# A minibinder on the helical face of an MmcQ/YjbR protein

The binder covers a largely helical surface of the MmcQ/YjbR family DNA-binding protein from *Bacillus dafuensis*. One target helix presents threonines and a glutamate beside aliphatic side chains, a second offers more glutamates, and the site continues toward the C-terminus. The 86-residue minibinder meets this surface mainly with its third and fourth helices.

Target sequence: MTSKKTIQSEIGLYGIEKVREISMKFPEVDEKVDSFGHTSFRVKDKPFVMMGEKEGQSSLAIKTLPTTQEILLLLDGFFKTPYIGQHGWTSLIIDQDINWKEIEGYILEAYLRTAPKRLCKVVSEELNIL

Starting binder sequence: MEITFEELFNLEGVEAAIRFFREERRKSRNHPKLRSVYRTMIRALKEQRRLVRKRLAAGGPVSIEELLSARRLLRYLRVEKRLLRE

Backbone model:
Amino acid sequence: MTSKKTIQSEIGLYGIEKVREISMKFPEVDEKVDSFGHTSFRVKDKPFVMMGEKEGQSSLAIKTLPTTQEILLLLDGFFKTPYIGQHGWTSLIIDQDINWKEIEGYILEAYLRTAPKRLCKVVSEELNIL
Amino acid sequence: MEITFEELFNLEGVEAAIRFFREERRKSRNHPKLRSVYRTMIRALKEQRRLVRKRLAAGGPVSIEELLSARRLLRYLRVEKRLLRE
């Protein structure tokens, strides 16, 4: 049975494609659509980003560090993800003005705090961080 | 003051950054969003200082944790820049 609330808007499908492009570069990432129609990207079956759409408005939730959430909430367009925001999950509404280079940094942070140490080491070495 | 990525990997650079943002926070008492950014920046810089001290005590290369902490600080600086435009 397919979900009745899958992401269908033009901007939402664009957002999924961007998030998929970023997330699938990391090792052992799987994409999953749940029974509520939310698309998530997961490592070892633990989500680090989730996407949903309600009333034509698409959102991206990122598992940010509490300090990152604190800073992002000062910007227009960012809000605590409902129900799980107290764990650092921070959401934004997807639109055409999103700076995907900045979002990529937050998605990387979310992956690294979710993935086991073995995979974090692989990704960190690949980044050649300097 | 301009804070570079390289300065985040020595104690003098990190401590200068902490002093700079403490002063910036003091100067922005009528801007609650900036004060919040500066408080968070100072907290993040203290964590970077801890990591630098840990590396210097162990006598080795920069750790992955230290690198990631420094990259986060650069992202936070971009948020400060956006808020200053307001």

None of these binders has been made or assayed; all structures and binding effects are predictions. Each variant is built on the running best, initially the starting design, and substitutions always refer to the binder.

## Along the binder's helices

The Leu68Tyr substitution is predicted to be neutral with respect to affinity for the target. Binder Leu68, in the fourth helix, rests against target Leu112. Tyrosine keeps that contact, reaches target Cys120 and hydrogen-bonds to its backbone, while binder Thr40 picks up target Thr67. The added contacts bring no evident benefit, and the running best is unchanged.

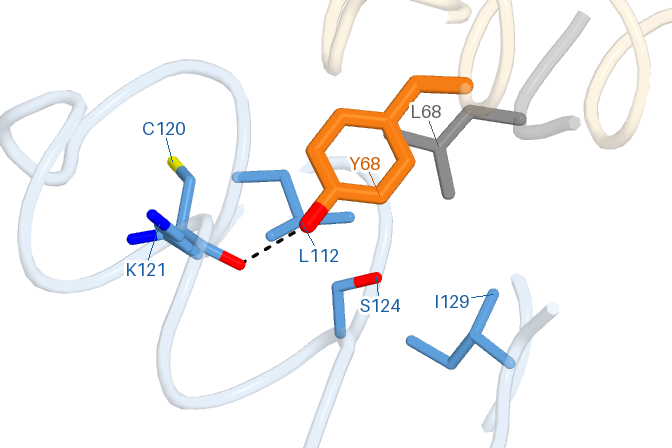
Leu68Tyr, with the old side chain in gray, the new one in orange, and target Leu112, Cys120, Lys121, Ser124 and Ile129 in blue. These views use one predicted model apiece and draw its polar contacts as dashes; a bond that most other predictions lack is treated as absent in the text.

Arg82Leu may render the binder less potent than the running best, according to the prediction. Near the end of the fourth helix, binder Arg82 lies against target Leu75 and forms a salt bridge with target Glu102. Leucine cannot pair with the carboxylate and only grazes Leu75. Binder Arg78 takes over the bridge and Thr40 gains target Thr67, but apparently neither compensates. Arginine stays.

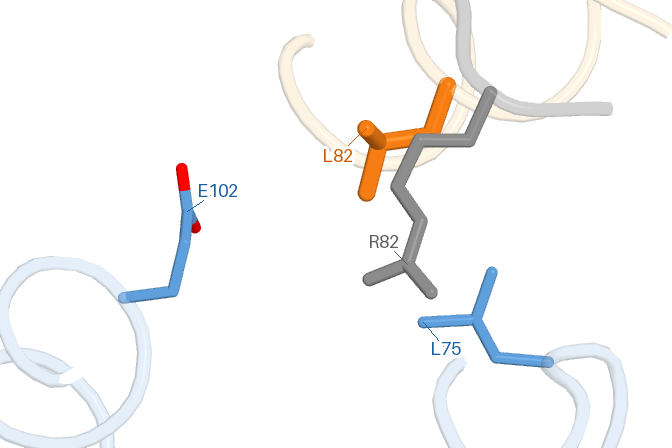
Arg82Leu beside target Leu75 and Glu102.

The Arg43Lys/Arg82Lys change is computed to be neutral for binding. Both lysines preserve the arginines' salt bridges, from position 43 in the third helix to target Glu70 and from position 82 to target Glu102. Position 82 gives up its packing against target Leu75, and binder Thr40 again gains target Thr67. Set beside the leucine result, this suggests that charge matters more at 82 than exact shape. The pair is not adopted.

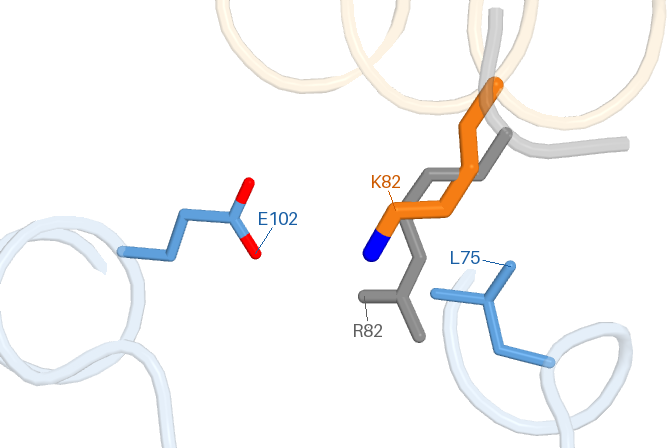
Arg82Lys with target Leu75 and Glu102.

The Arg78His substitution leaves predicted affinity about the same. In the fourth helix, arginine and histidine alike only brush target Glu102, so there seems to be little interaction to lose. The running best keeps Arg78.

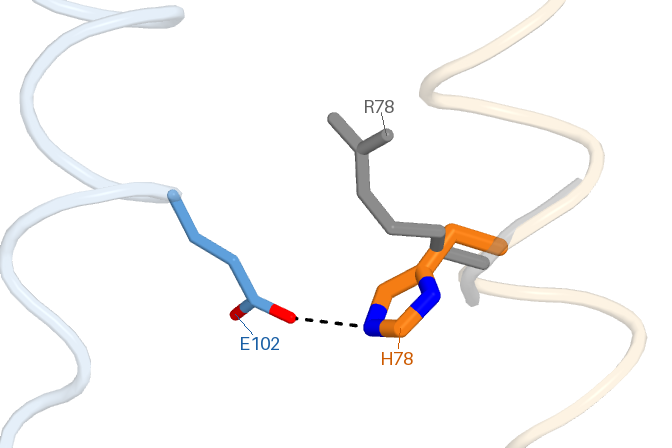
Arg78His near target Glu102.

## The target's threonine pair

Tyr76Glu is expected to make the binder far less potent than the running best. Binder Tyr76, in the fourth helix, hydrogen-bonds to target Thr67 and Thr68, including the Thr68 backbone, and nestles against both threonines and target Ile71. With glutamate, the binder cannot be placed reliably. A likely reason is that a shorter, charged side chain cannot replace a ring that covers nonpolar surface while positioning a hydroxyl. Tyrosine stays.

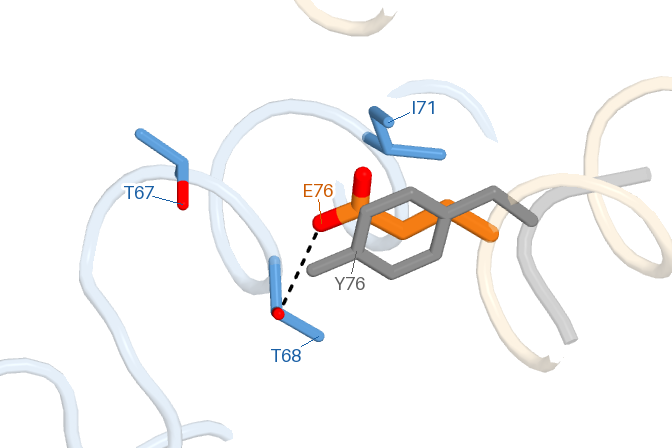
Tyr76Glu with target Thr67, Thr68 and Ile71.

The Tyr76Glu/Arg82Phe change greatly hurts modelled binding. It removes the tyrosine along with the charge that pairs with target Glu102, and again no trustworthy arrangement emerges. Tyr76Glu alone causes a large loss, so little can be learned about phenylalanine at 82. Neither substitution is kept.

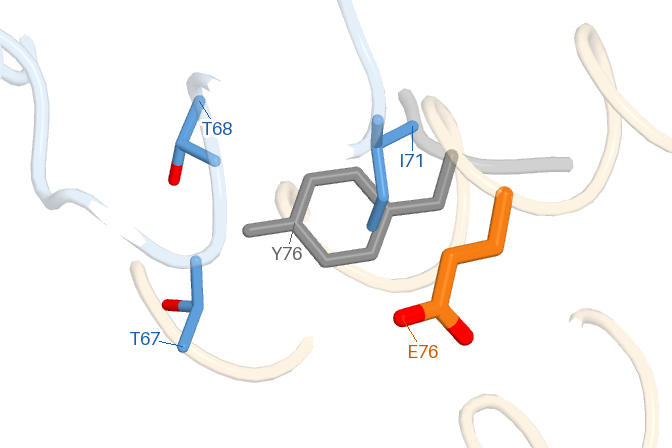
The Tyr76Glu substitution of this pair, beside target Thr67, Thr68 and Ile71.

## The C-terminal patch and the fourth helix

The Leu68Ala substitution enhances predicted affinity for the target. Alanine scarcely reaches target Leu112, against which leucine sits, and binder Thr40 gains target Thr67. That gain also appears in variants that do not improve, so the contacts do not explain the result. A small side chain may let the helix settle more comfortably than either leucine or tyrosine does. This variant becomes the running best.

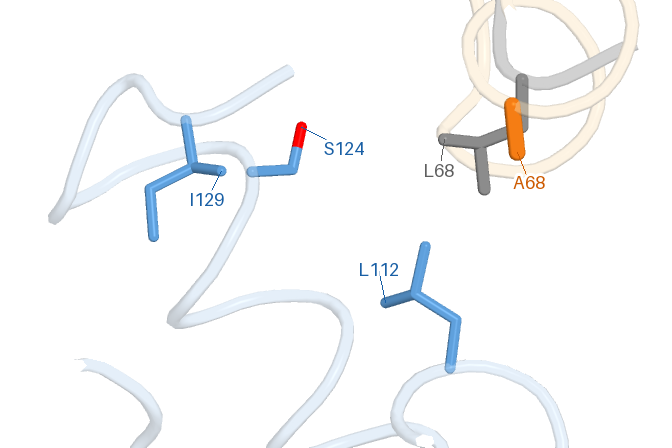
Leu68Ala with target Leu112, Ser124 and Ile129.

Ile64Gln is predicted to leave the binder much less potent than the new running best. Binder Ile64, early in the fourth helix, now fits against target Cys120, Ser124 and Leu130. Glutamine retains only Cys120, and binder Thr40 loses target Thr67. The patch probably suits a branched hydrocarbon better than an amide, which is costly to remove from water without hydrogen-bond partners. Isoleucine is retained.

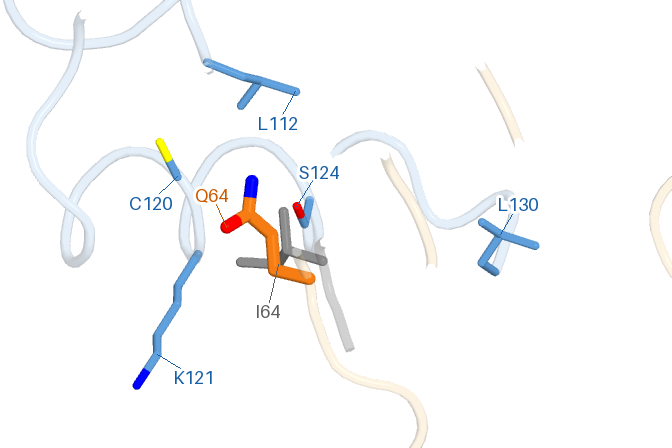
Ile64Gln among target Leu112, Cys120, Lys121, Ser124 and Leu130.

The Val79Pro/Arg82Glu change severely hurts computed binding. In the running best, binder Val79 covers target Ile71 and Leu75, and binder Arg82 leans on Leu75, here without its salt bridge. The variant has no dependable placement. Proline could distort the fourth helix, and glutamate could be repelled by target Glu102, but their effects cannot be separated. Both are dropped.

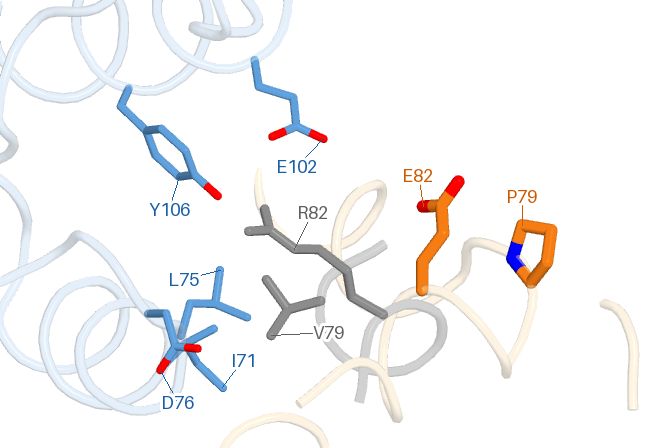
Val79Pro/Arg82Glu laid onto the earlier design's pose, with target Ile71, Leu75, Asp76, Glu102 and Tyr106.

The Arg75Gly/Arg78His substitutions reduce predicted affinity. Binder Arg75 stretches across target Gly105 and Tyr106 and forms a salt bridge with target Glu109, whereas glycine keeps only a faint touch on Tyr106. Binder His78 now lies against target Glu102, while binder Val37 loses target Leu74 and binder Thr40 loses target Thr67. Since Arg78His alone is neutral in the starting design, glycine is the likelier cause, through lost contacts or a less stable helix. The running best stands.

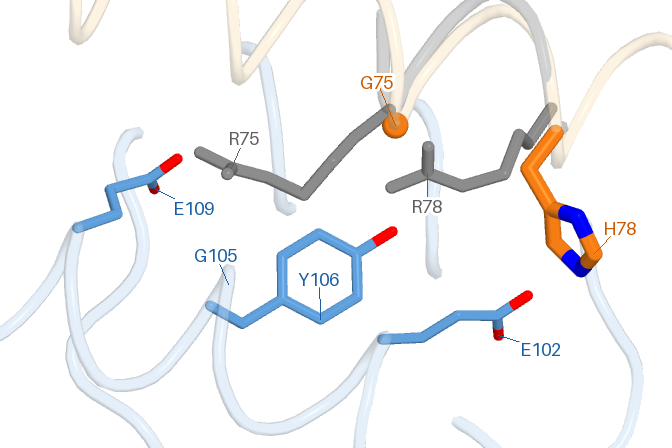
Arg75Gly/Arg78His with target Glu102, Gly105, Tyr106 and Glu109.

Arg71Ser is modelled as leaving the binder about as potent as the running best. Binder Arg71, in the fourth helix, rests on target Leu130, which serine hardly reaches. Meanwhile, binder Arg82 regains its bridge to target Glu102. Either the contact at the target's chain end matters little or the changes offset each other. Serine is not carried forward.

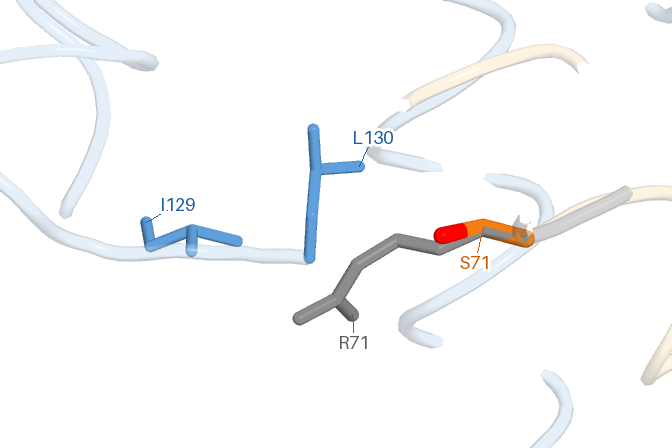
Arg71Ser near target Ile129 and Leu130.

## The aliphatic patch and the interface rim

The Val37Phe/Leu67Lys change is predicted to help binding. In the third helix, phenylalanine contacts target Ile71 and Leu74 as valine does, but offers a broader nonpolar face. In the fourth, lysine turns leucine's marginal contact with target Ser124 into a hydrogen bond. Binder Thr40 also gains packing against target Glu70, and binder Arg82 bridges to target Glu102. Either substitution or both could be responsible, and they enter the running best together.

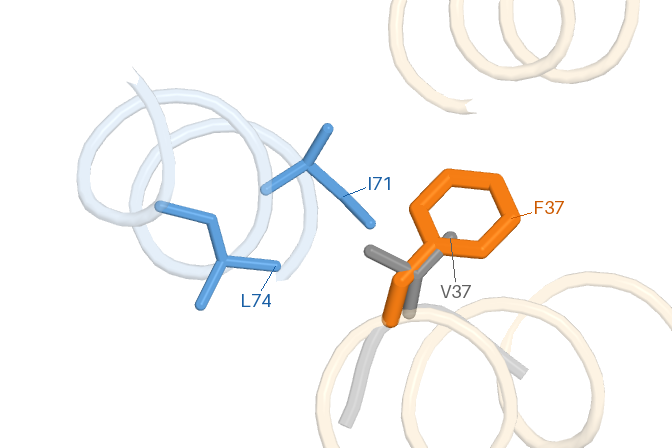
Val37Phe beside target Ile71 and Leu74.

The Phe37Ser/Arg75Ser substitutions reduce computed affinity. Serine at 37 keeps target Ile71 but loses Leu74, and serine at 75 keeps target Tyr106 but loses Gly105 and the Glu109 salt bridge. Reduced nonpolar coverage and a missing charge pair are both plausible causes, and neither is isolated. Phenylalanine and arginine remain.

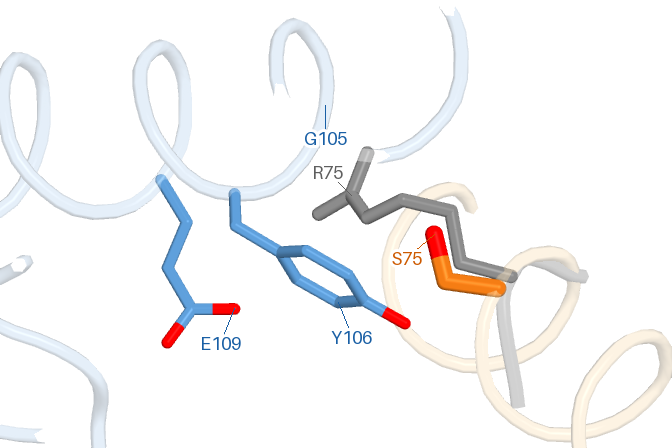
Arg75Ser with target Gly105, Tyr106 and Glu109.

Phe37Lys/Leu83Arg is expected to render the binder far less potent than the running best. Binder Phe37 covers target Ile71 and Leu74, while binder Leu83, late in the fourth helix, covers target Leu74 and Leu75. The variant yields no reliable binding geometry. Placing charges against this aliphatic patch is presumably unfavorable, though each substitution's share is unknown. Neither is kept.

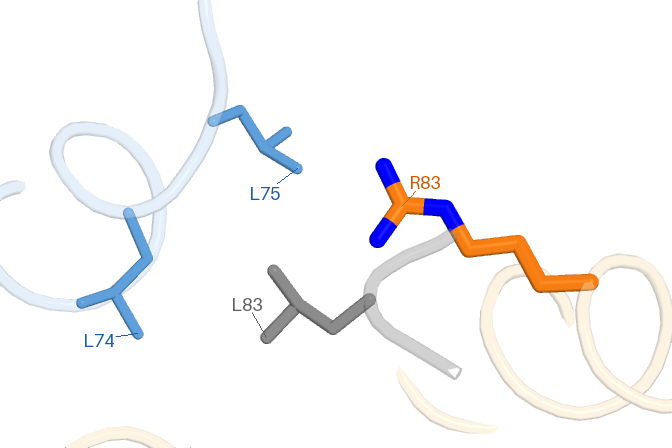
Leu83Arg laid onto the earlier design's pose, with target Leu74 and Leu75.

The Lys33Met/Arg78Lys change is neutral for predicted binding. In the third helix, binder Lys33 donates a hydrogen bond to the backbone of target Leu74, and methionine trades this for packing against the same residue. At 78, lysine loses arginine's glancing contact with target Glu102. Both positions appear tolerant, and the running best is unchanged.

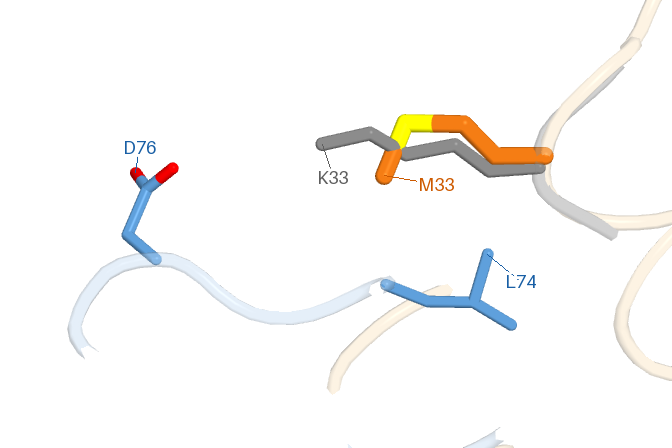
Lys33Met near target Leu74 and Asp76.

The Glu65Gln substitution has essentially no effect on modelled affinity. Binder Glu65, in the fourth helix, only skims target Lys117, and glutamine makes no persistent target contact. The charge probably contributes little here, and the substitution is not adopted.

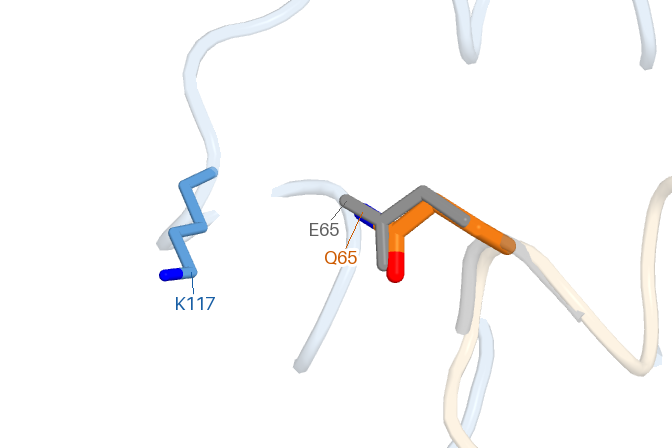
Glu65Gln near target Lys117.

## The whole interface

The best design overall carries Val37Phe/Leu67Lys/Leu68Ala. It is predicted to bind far better than the starting design, and its interface is modelled with confidence.

Final binder sequence: MEITFEELFNLEGVEAAIRFFREERRKSRNHPKLRSFYRTMIRALKEQRRLVRKRLAAGGPVSIEEKASARRLLRYLRVEKRLLRE

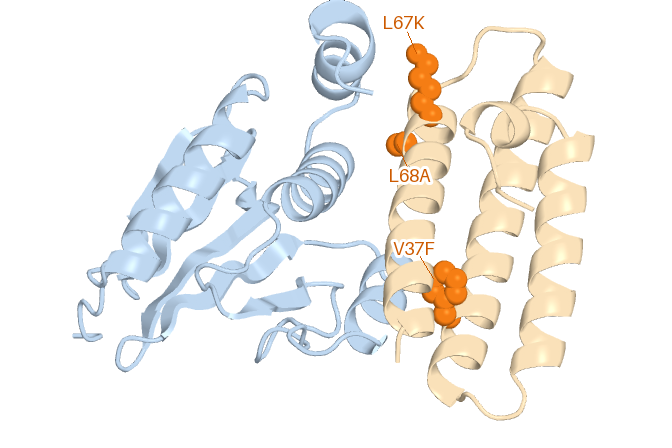
The final complex, with the target in pale blue, the binder in pale orange, and side chains that differ from the start as orange spheres.

The predictions favor a binder with tyrosine at 76, combining ring packing with hydrogen bonds to target Thr67 and Thr68, and a nonpolar side chain such as isoleucine at 64, against target Cys120 and Ser124. They also favor hydrophobic residues at 37, 79 and 83 over target Ile71, Leu74 and Leu75, although that evidence comes from paired substitutions. Around these, long positive side chains at binder positions 43, 75 and 82 meet target Glu70, Glu109 and Glu102, respectively, with lysine tolerated at 43 and 82.

Alanine is preferred to leucine at binder position 68, where tyrosine adds nothing, and Phe37 and Lys67 are favored as a pair. Positions 33, 65, 71 and 78 accept the replacements tried. The predictions argue against glutamate at 76, glutamine at 64 and leucine at 82 and, less directly, against very short side chains at 75, proline within the fourth helix and charges aimed at the target's aliphatic patch.